# A nanobody against a helix-turn-helix protein

The surface this nanobody covers brings together helices and loops from different parts of the target's chain. It mixes a hydrophobic patch with a run of acidic side chains, and it belongs to an HTH cro/C1-type domain-containing protein from Bacillota.

Target sequence: MRRKGAERDSIYMVVAKNIKYYRKSRNMTQAQLAEKTEYSHEFIRRIEAPNSRKNFSLDTVSNIARALDIDIELLFEKREVETEKQP

Starting nanobody: QVQLQESGGGLVQAGGSLRLSCAASAALSAIKVFGWYRQAPGKERAAAAAANNAGNTLAADSVKGRFTISRDNAKNTVYLQMNSLKPEDTAVYYCAAPVYTGGTRRYWGQGTQVTVSS

Computed backbone of the complex, before any changes:
């Protein structure tokens, strides 16, 4: 039987949710984040997509955190949102 | 306040292994994210590996597959297992934990020197 509530989101899912959260809090579009990081718009879109292939590294996360002007650790914090309480 | 103290650095030949330790003065369960950083001579301090308290980890490309971060909550200690060491891994290694009270100051350890000879 699969353990409910104890399932871990992948690190890529955790980071993706946080990138989107902080990007939106800065009123920044994906295109603007891409420009600031010098990544392609499609790369940023894939990073934020919950179901895309996740093959980015900590180096990528660090560059995005710098562009968002936040400490990189904030992108790793598992946020307590309703979706994590799956029955 | 959280205090962090690194240990386990030293001189090792290329291809060798070391395990760094970072002892925390507070319970690790209260610290949601840890990072290992390194600063090579003439370079900026950069993240090498990070982990959250849910077991998720991520590493820099330069160390992926060679470095593994782990934690032991009973000992309030975070580890960095470094395998297949290369001369370019020579750096001062720091552990860090975030400060959640606003601002960007993180709790940092004093650093431990790792020197990899060819």

Numbering is sequential along each chain, without an antibody scheme. The binder's CDR2 lies across target I11, Y12, L58 and F76, while CDR1 and CDR3 face target E73 and E77. Each step makes one or more replacements in the template, meaning the best design so far. All structures and effects here come from computation, and none from experiment.

## The edge of CDR3

Is G103L predicted to strengthen or weaken binding? Neither; it stays about the same. Binder G103 only grazes target D71, whereas leucine rests against target I70. The added contact brings no clear benefit, so the template stands.

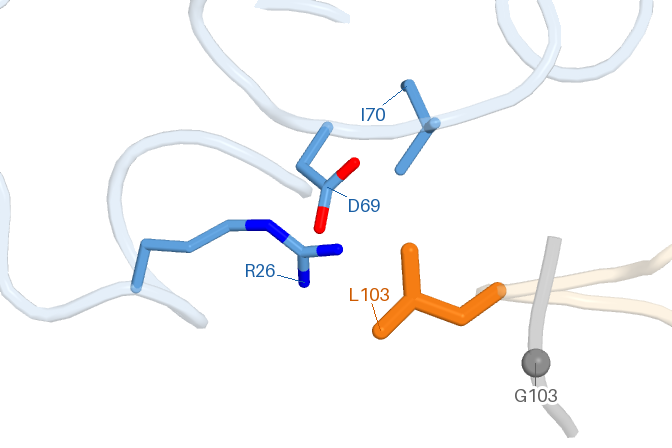
G103L near target D69 and I70, with the old binder overlaid on the new pose, the old side chain gray, the new one orange and target residues blue. Throughout, dashed lines are the polar contacts of just the one model drawn; only those that persist from model to model count as bonds in the text.

Which is predicted to bind more tightly, the T104L variant or the template? They look equivalent. Leucine turns a glancing touch of target D71 into closer contact, but a hydrocarbon offers a carboxylate little, which may explain the tie. Threonine stays.

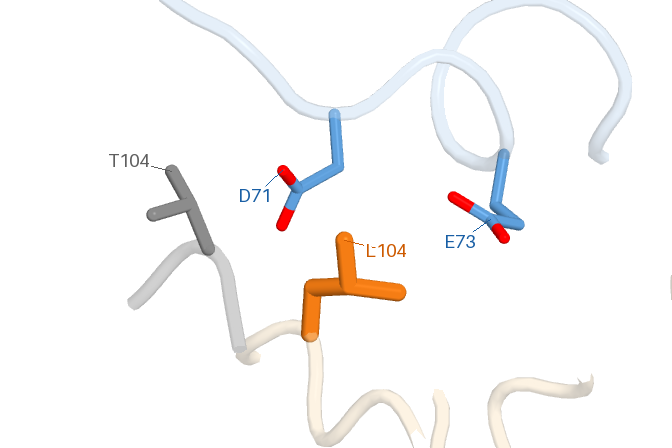
T104L beside target D71 and E73, with the old binder overlaid on the new pose.

## CDR2 and the loops facing the acidic stretch

True or false: with N56Q, the binder is predicted to bind less well than the template. False; it binds far better in the model. Both amides lie against target I11, but glutamine, a carbon longer, also hydrogen-bonds to the backbone of target D9. Binder N52 settles against target F76 too, so the gain may reflect a better overall fit. This becomes the template.

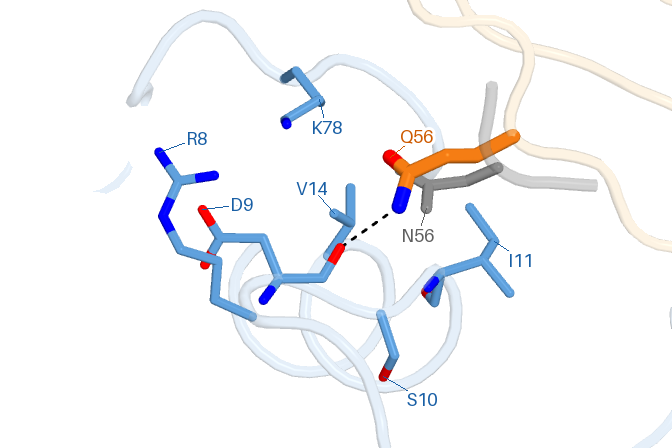
N56Q with target D9, S10 and I11.

What consequence does P98D have for binding? It is predicted to become much weaker. The CDR3 proline contacts target E73 and L74. Aspartate loses L74 and puts a negative charge beside E73, where repulsion is the likely cost. The template is unchanged.

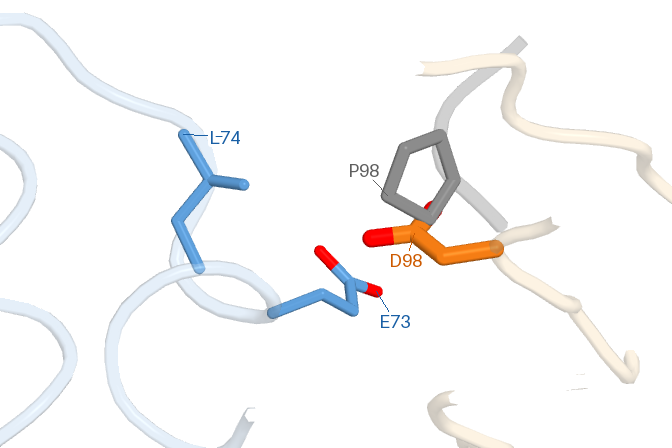
P98D beside target E73 and L74.

What does V33K+N52Q do to the strength of the complex? It is predicted to weaken it greatly. In the template, CDR1's V33 nestles among target E73, F76 and E77, and CDR2's N52 hydrogen-bonds to the F76 backbone. Longer side chains may crowd this area, but the variant cannot be placed reliably, so neither replacement can be singled out. Both are dropped.

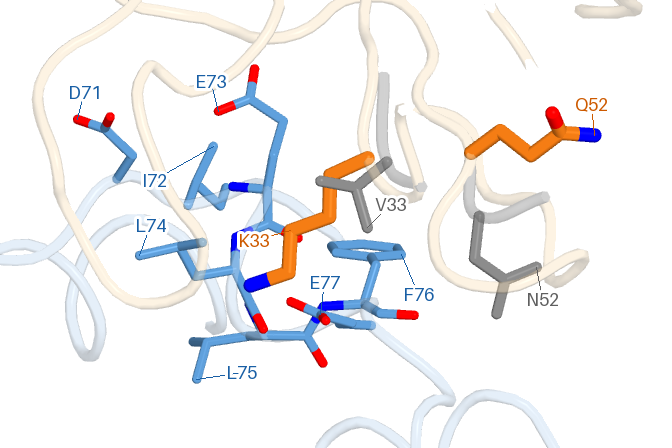
V33K+N52Q overlaid on the earlier design's pose, near target E73, F76 and E77.

Is K32R+P98L predicted to strengthen or weaken binding? To strengthen it. CDR1's new arginine forms a salt bridge with target E77, which the template's lysine merely touches. Leucine keeps proline's contacts with target E73 and L74, and a salt bridge appears between binder E44 and target R66. The credit cannot be divided, and both replacements enter the template.

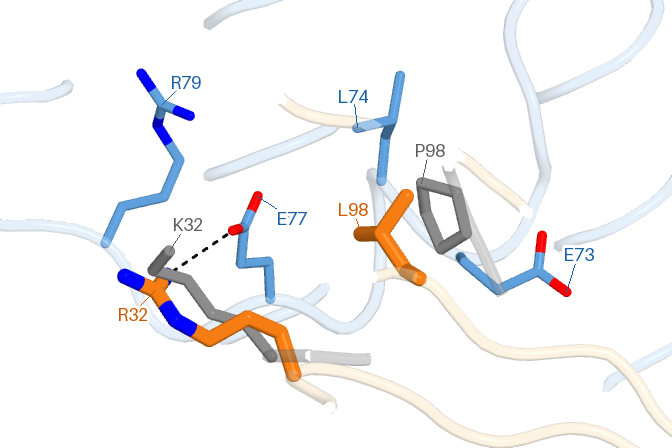
K32R+P98L with target E73, L74 and E77.

Which has the tighter predicted binding, Q56L+R106K or the template? Neither stands out. Leucine gives up the hydrogen bond to target D9 but stays against I11, while lysine preserves the CDR3 arginine's salt bridges to target D71 and E73. That hydrogen bond therefore seems dispensable, and a good fit against I11 may matter more. The template stays.

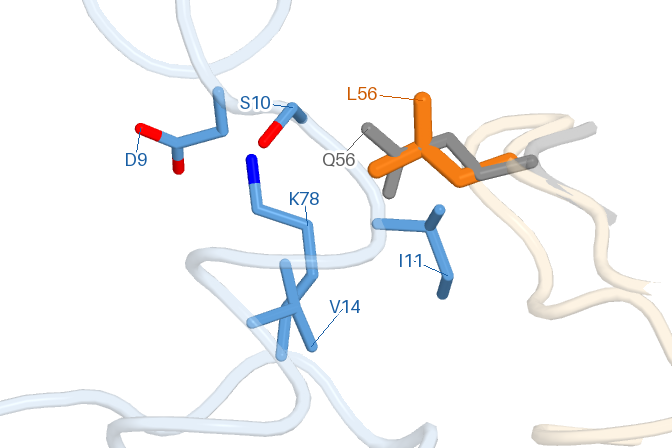
Q56L near target D9 and I11.

True or false: N52D+R106I lowers predicted binding. True, and by a wide margin. The binder shifts, and aspartate bonds to the backbone of target I11 in place of F76. Isoleucine cannot form arginine's salt bridges and only brushes target E73, while binder V33 and Y37 lose contacts as well. Either replacement could be responsible, and neither is kept.

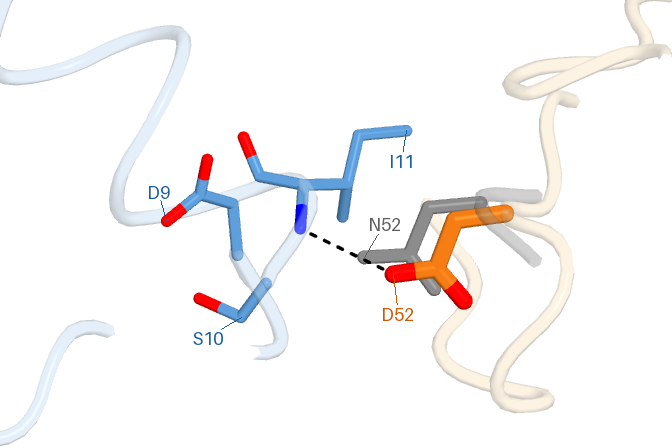
N52D near target D9, S10 and I11, with the old binder overlaid on the new pose.

What follows for binding from A59V? No real change is predicted. This CDR2 position hydrogen-bonds to target L58 backbone to backbone, which valine does just as alanine does. The side chain seems secondary, and alanine remains.

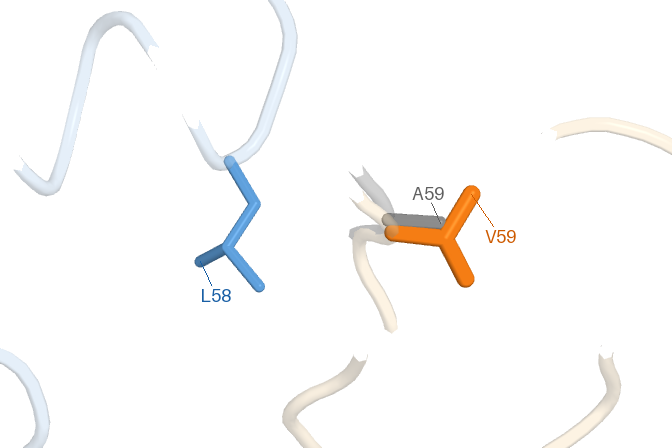
A59V beside target L58.

How does R32Q+N52V+L58T affect the strength of the complex? The prediction is a severe weakening, with no trustworthy pose. Glutamine lacks the charge that pairs with target E77, and valine has no amide for the target F76 backbone. Threonine shortens the binder leucine that spans target I11, Y12, L58 and F76. Any of these could matter, and the template is retained.

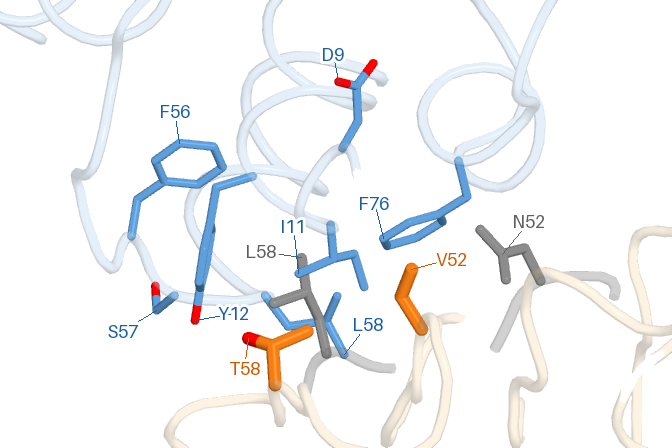
L58T and N52V with target I11, Y12, L58 and F76.

## Around target E73 and E77

Should V33L+Y100S strengthen or weaken predicted binding? It weakens it sharply. Leucine keeps target F76 but loses valine's contacts with E73 and E77. Serine loses the CDR3 tyrosine's hydrogen bond to target E77, and binder Y37 eases away from target I72 and E73. This step alone cannot apportion the loss, and the variant is set aside.

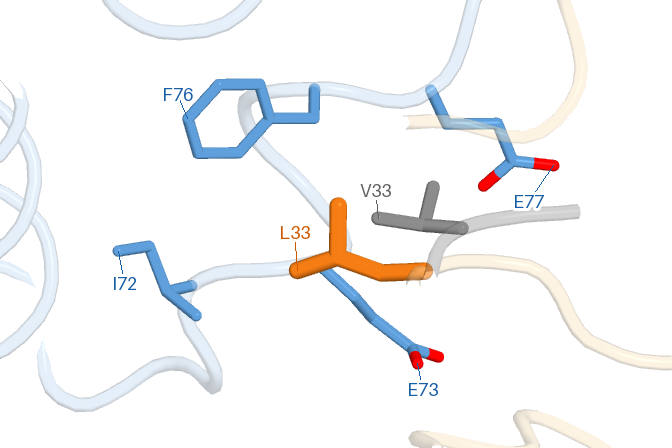
V33L among target I72, E73, F76 and E77.

Compare Y100G+T104S+R106K with the template: which is expected to bind more tightly? They come out about even, so the template stays. Positions 100 and 104 make no lasting contact, while lysine maintains the salt bridges to target D71 and E73. Since the tyrosine can go at little cost here, V33L becomes the likelier culprit in the previous step.

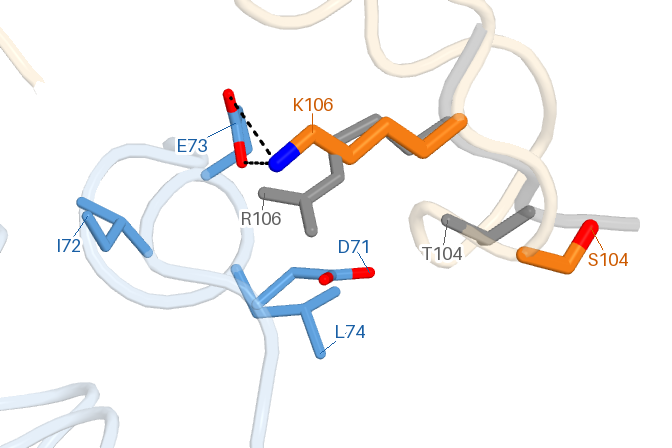
R106K and T104S near target D71, E73 and L74.

True or false: with L98Y+Y100F+R106L, predicted binding falls below the template's. True, far below. Tyrosine 98 meets the same target residues as leucine, E73 and L74, and phenylalanine 100 loses hold of target E77. Leucine 106 still touches target E73 but forms no salt bridges. The lost charge is a plausible cause, though ring bulk at 98 could contribute. None is carried forward.

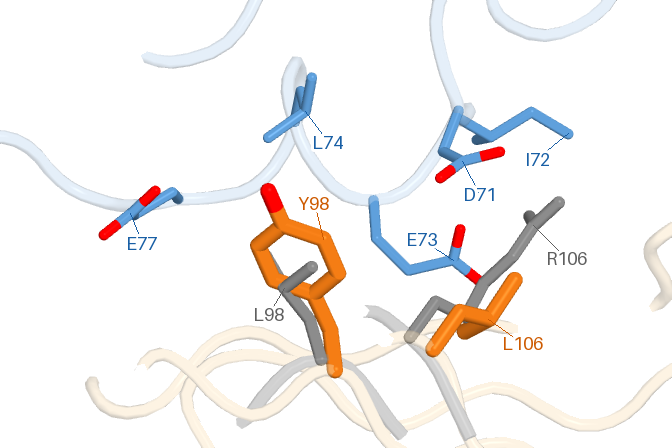
L98Y and R106L with target D71, E73 and L74.

What consequence does N52Q+R106K have? Computed binding becomes much weaker. Lysine retains the salt bridges and has been tolerated in other combinations, which points to N52Q. Glutamine still bonds to the target F76 backbone, but lies against I11 instead of F76, and binder L58 loses its own contact with I11. The extra length apparently disturbs CDR2's fit. The template holds.

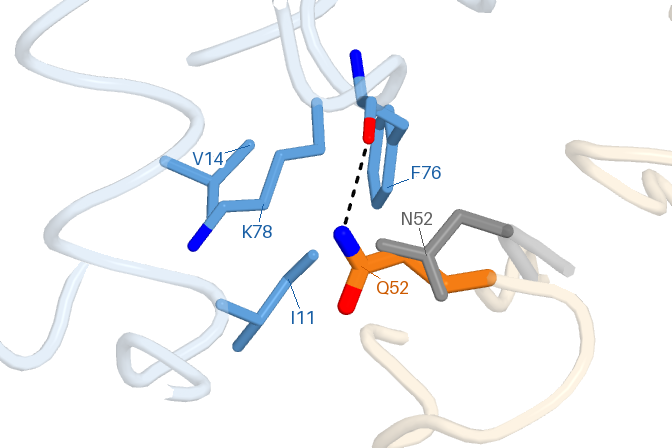
N52Q with target I11 and F76.

What does T57S+G103T+T104Y do to the complex? It is predicted to strengthen it. Binder residue 57 still only skims target I11, and 103 has no stable contact. Where T104 merely grazed target L74, tyrosine lies against L74 and E77 and hydrogen-bonds to E77. A ring tipped with a hydroxyl suits that mixed surface, making it the likely contributor, although it is not tested alone. All three join the template.

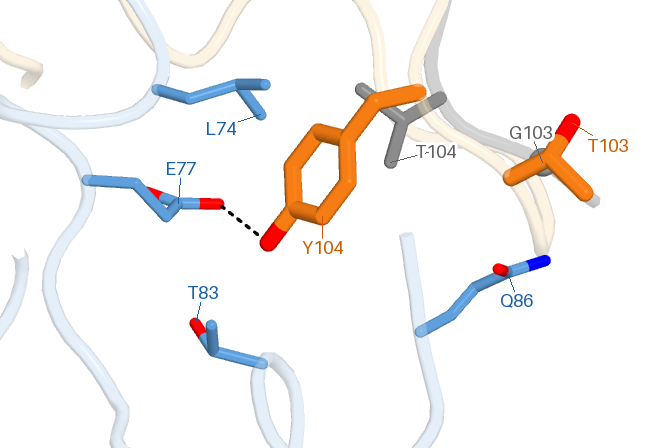
T104Y and G103T with target L74 and E77.

Is V33I+L98F predicted to tighten or loosen binding? To loosen it. Isoleucine adds contact with target E77 and phenylalanine with target D71, while binder Y37 loses some contact with target E73. The contacts do not clearly explain the decline, though extra bulk around E73 may fit poorly. Valine and leucine stay.

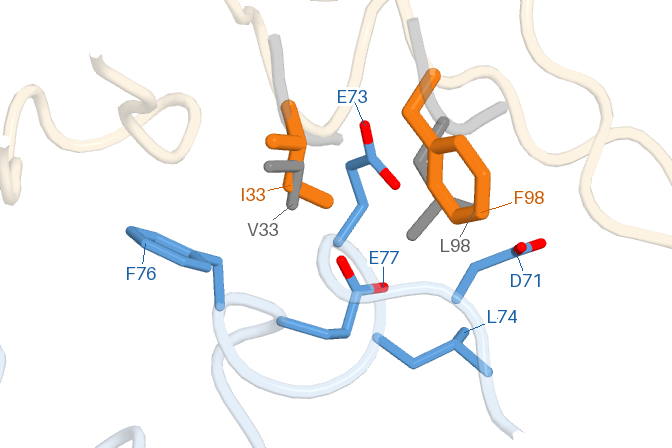
V33I+L98F around target D71, E73, L74, F76 and E77.

Which is predicted to bind more tightly, R32Y+S57N or the template? The template, by far, so it is kept. Tyrosine still touches target E77 but cannot reproduce arginine's salt bridge. Binder residue 57 remains at the fringe of target I11, so the lost charge is the more apparent explanation.

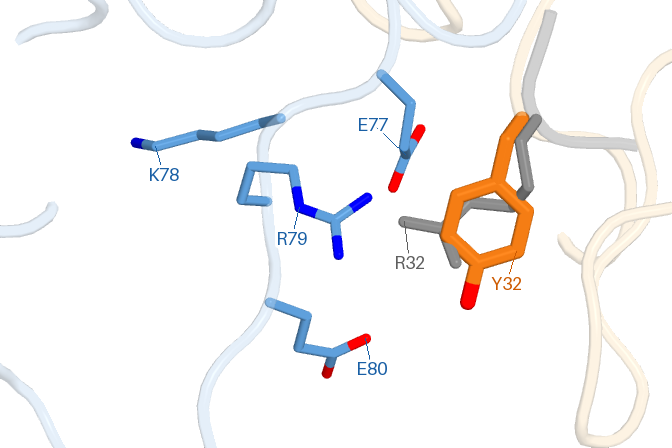
R32Y near target E77, K78 and R79.

## The interface as a whole

The best design combines K32R, N56Q, T57S, P98L, G103T and T104Y. It has a confidently modelled interface and is predicted to bind far better than the starting nanobody.

Final sequence: QVQLQESGGGLVQAGGSLRLSCAASAALSAIRVFGWYRQAPGKERAAAAAANNAGQSLAADSVKGRFTISRDNAKNTVYLQMNSLKPEDTAVYYCAALVYTGTYRRYWGQGTQVTVSS

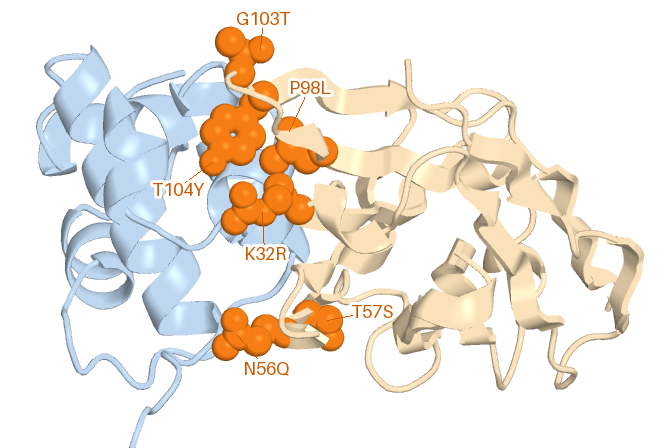
The final complex, with the target pale blue, the binder pale orange and side chains that differ from the start as orange spheres.

Along the target's acidic stretch, the predictions favor positive charge: arginine at binder 32 for target E77, and arginine or lysine at 106 for target D71 and E73. Between them, they favor compact V33 against target E73 and F76, and L98 against E73 and L74. Binder Y104 reaches target L74 and E77, and framework Y37 hydrogen-bonds to E73.

On the hydrophobic patch, the favored CDR2 has a short asparagine at 52 for target F76, glutamine or perhaps leucine at 56 against target I11, and leucine at 58 across the patch. Binder 59 contributes through its backbone, while 100 and 103 appear more forgiving.

The predictions argue most directly against an acidic residue at 98. With less certainty, because these replacements come in combinations, they also disfavor replacing N52, enlarging V33, putting an aromatic ring at 98, or removing the positive charge at 32 or 106.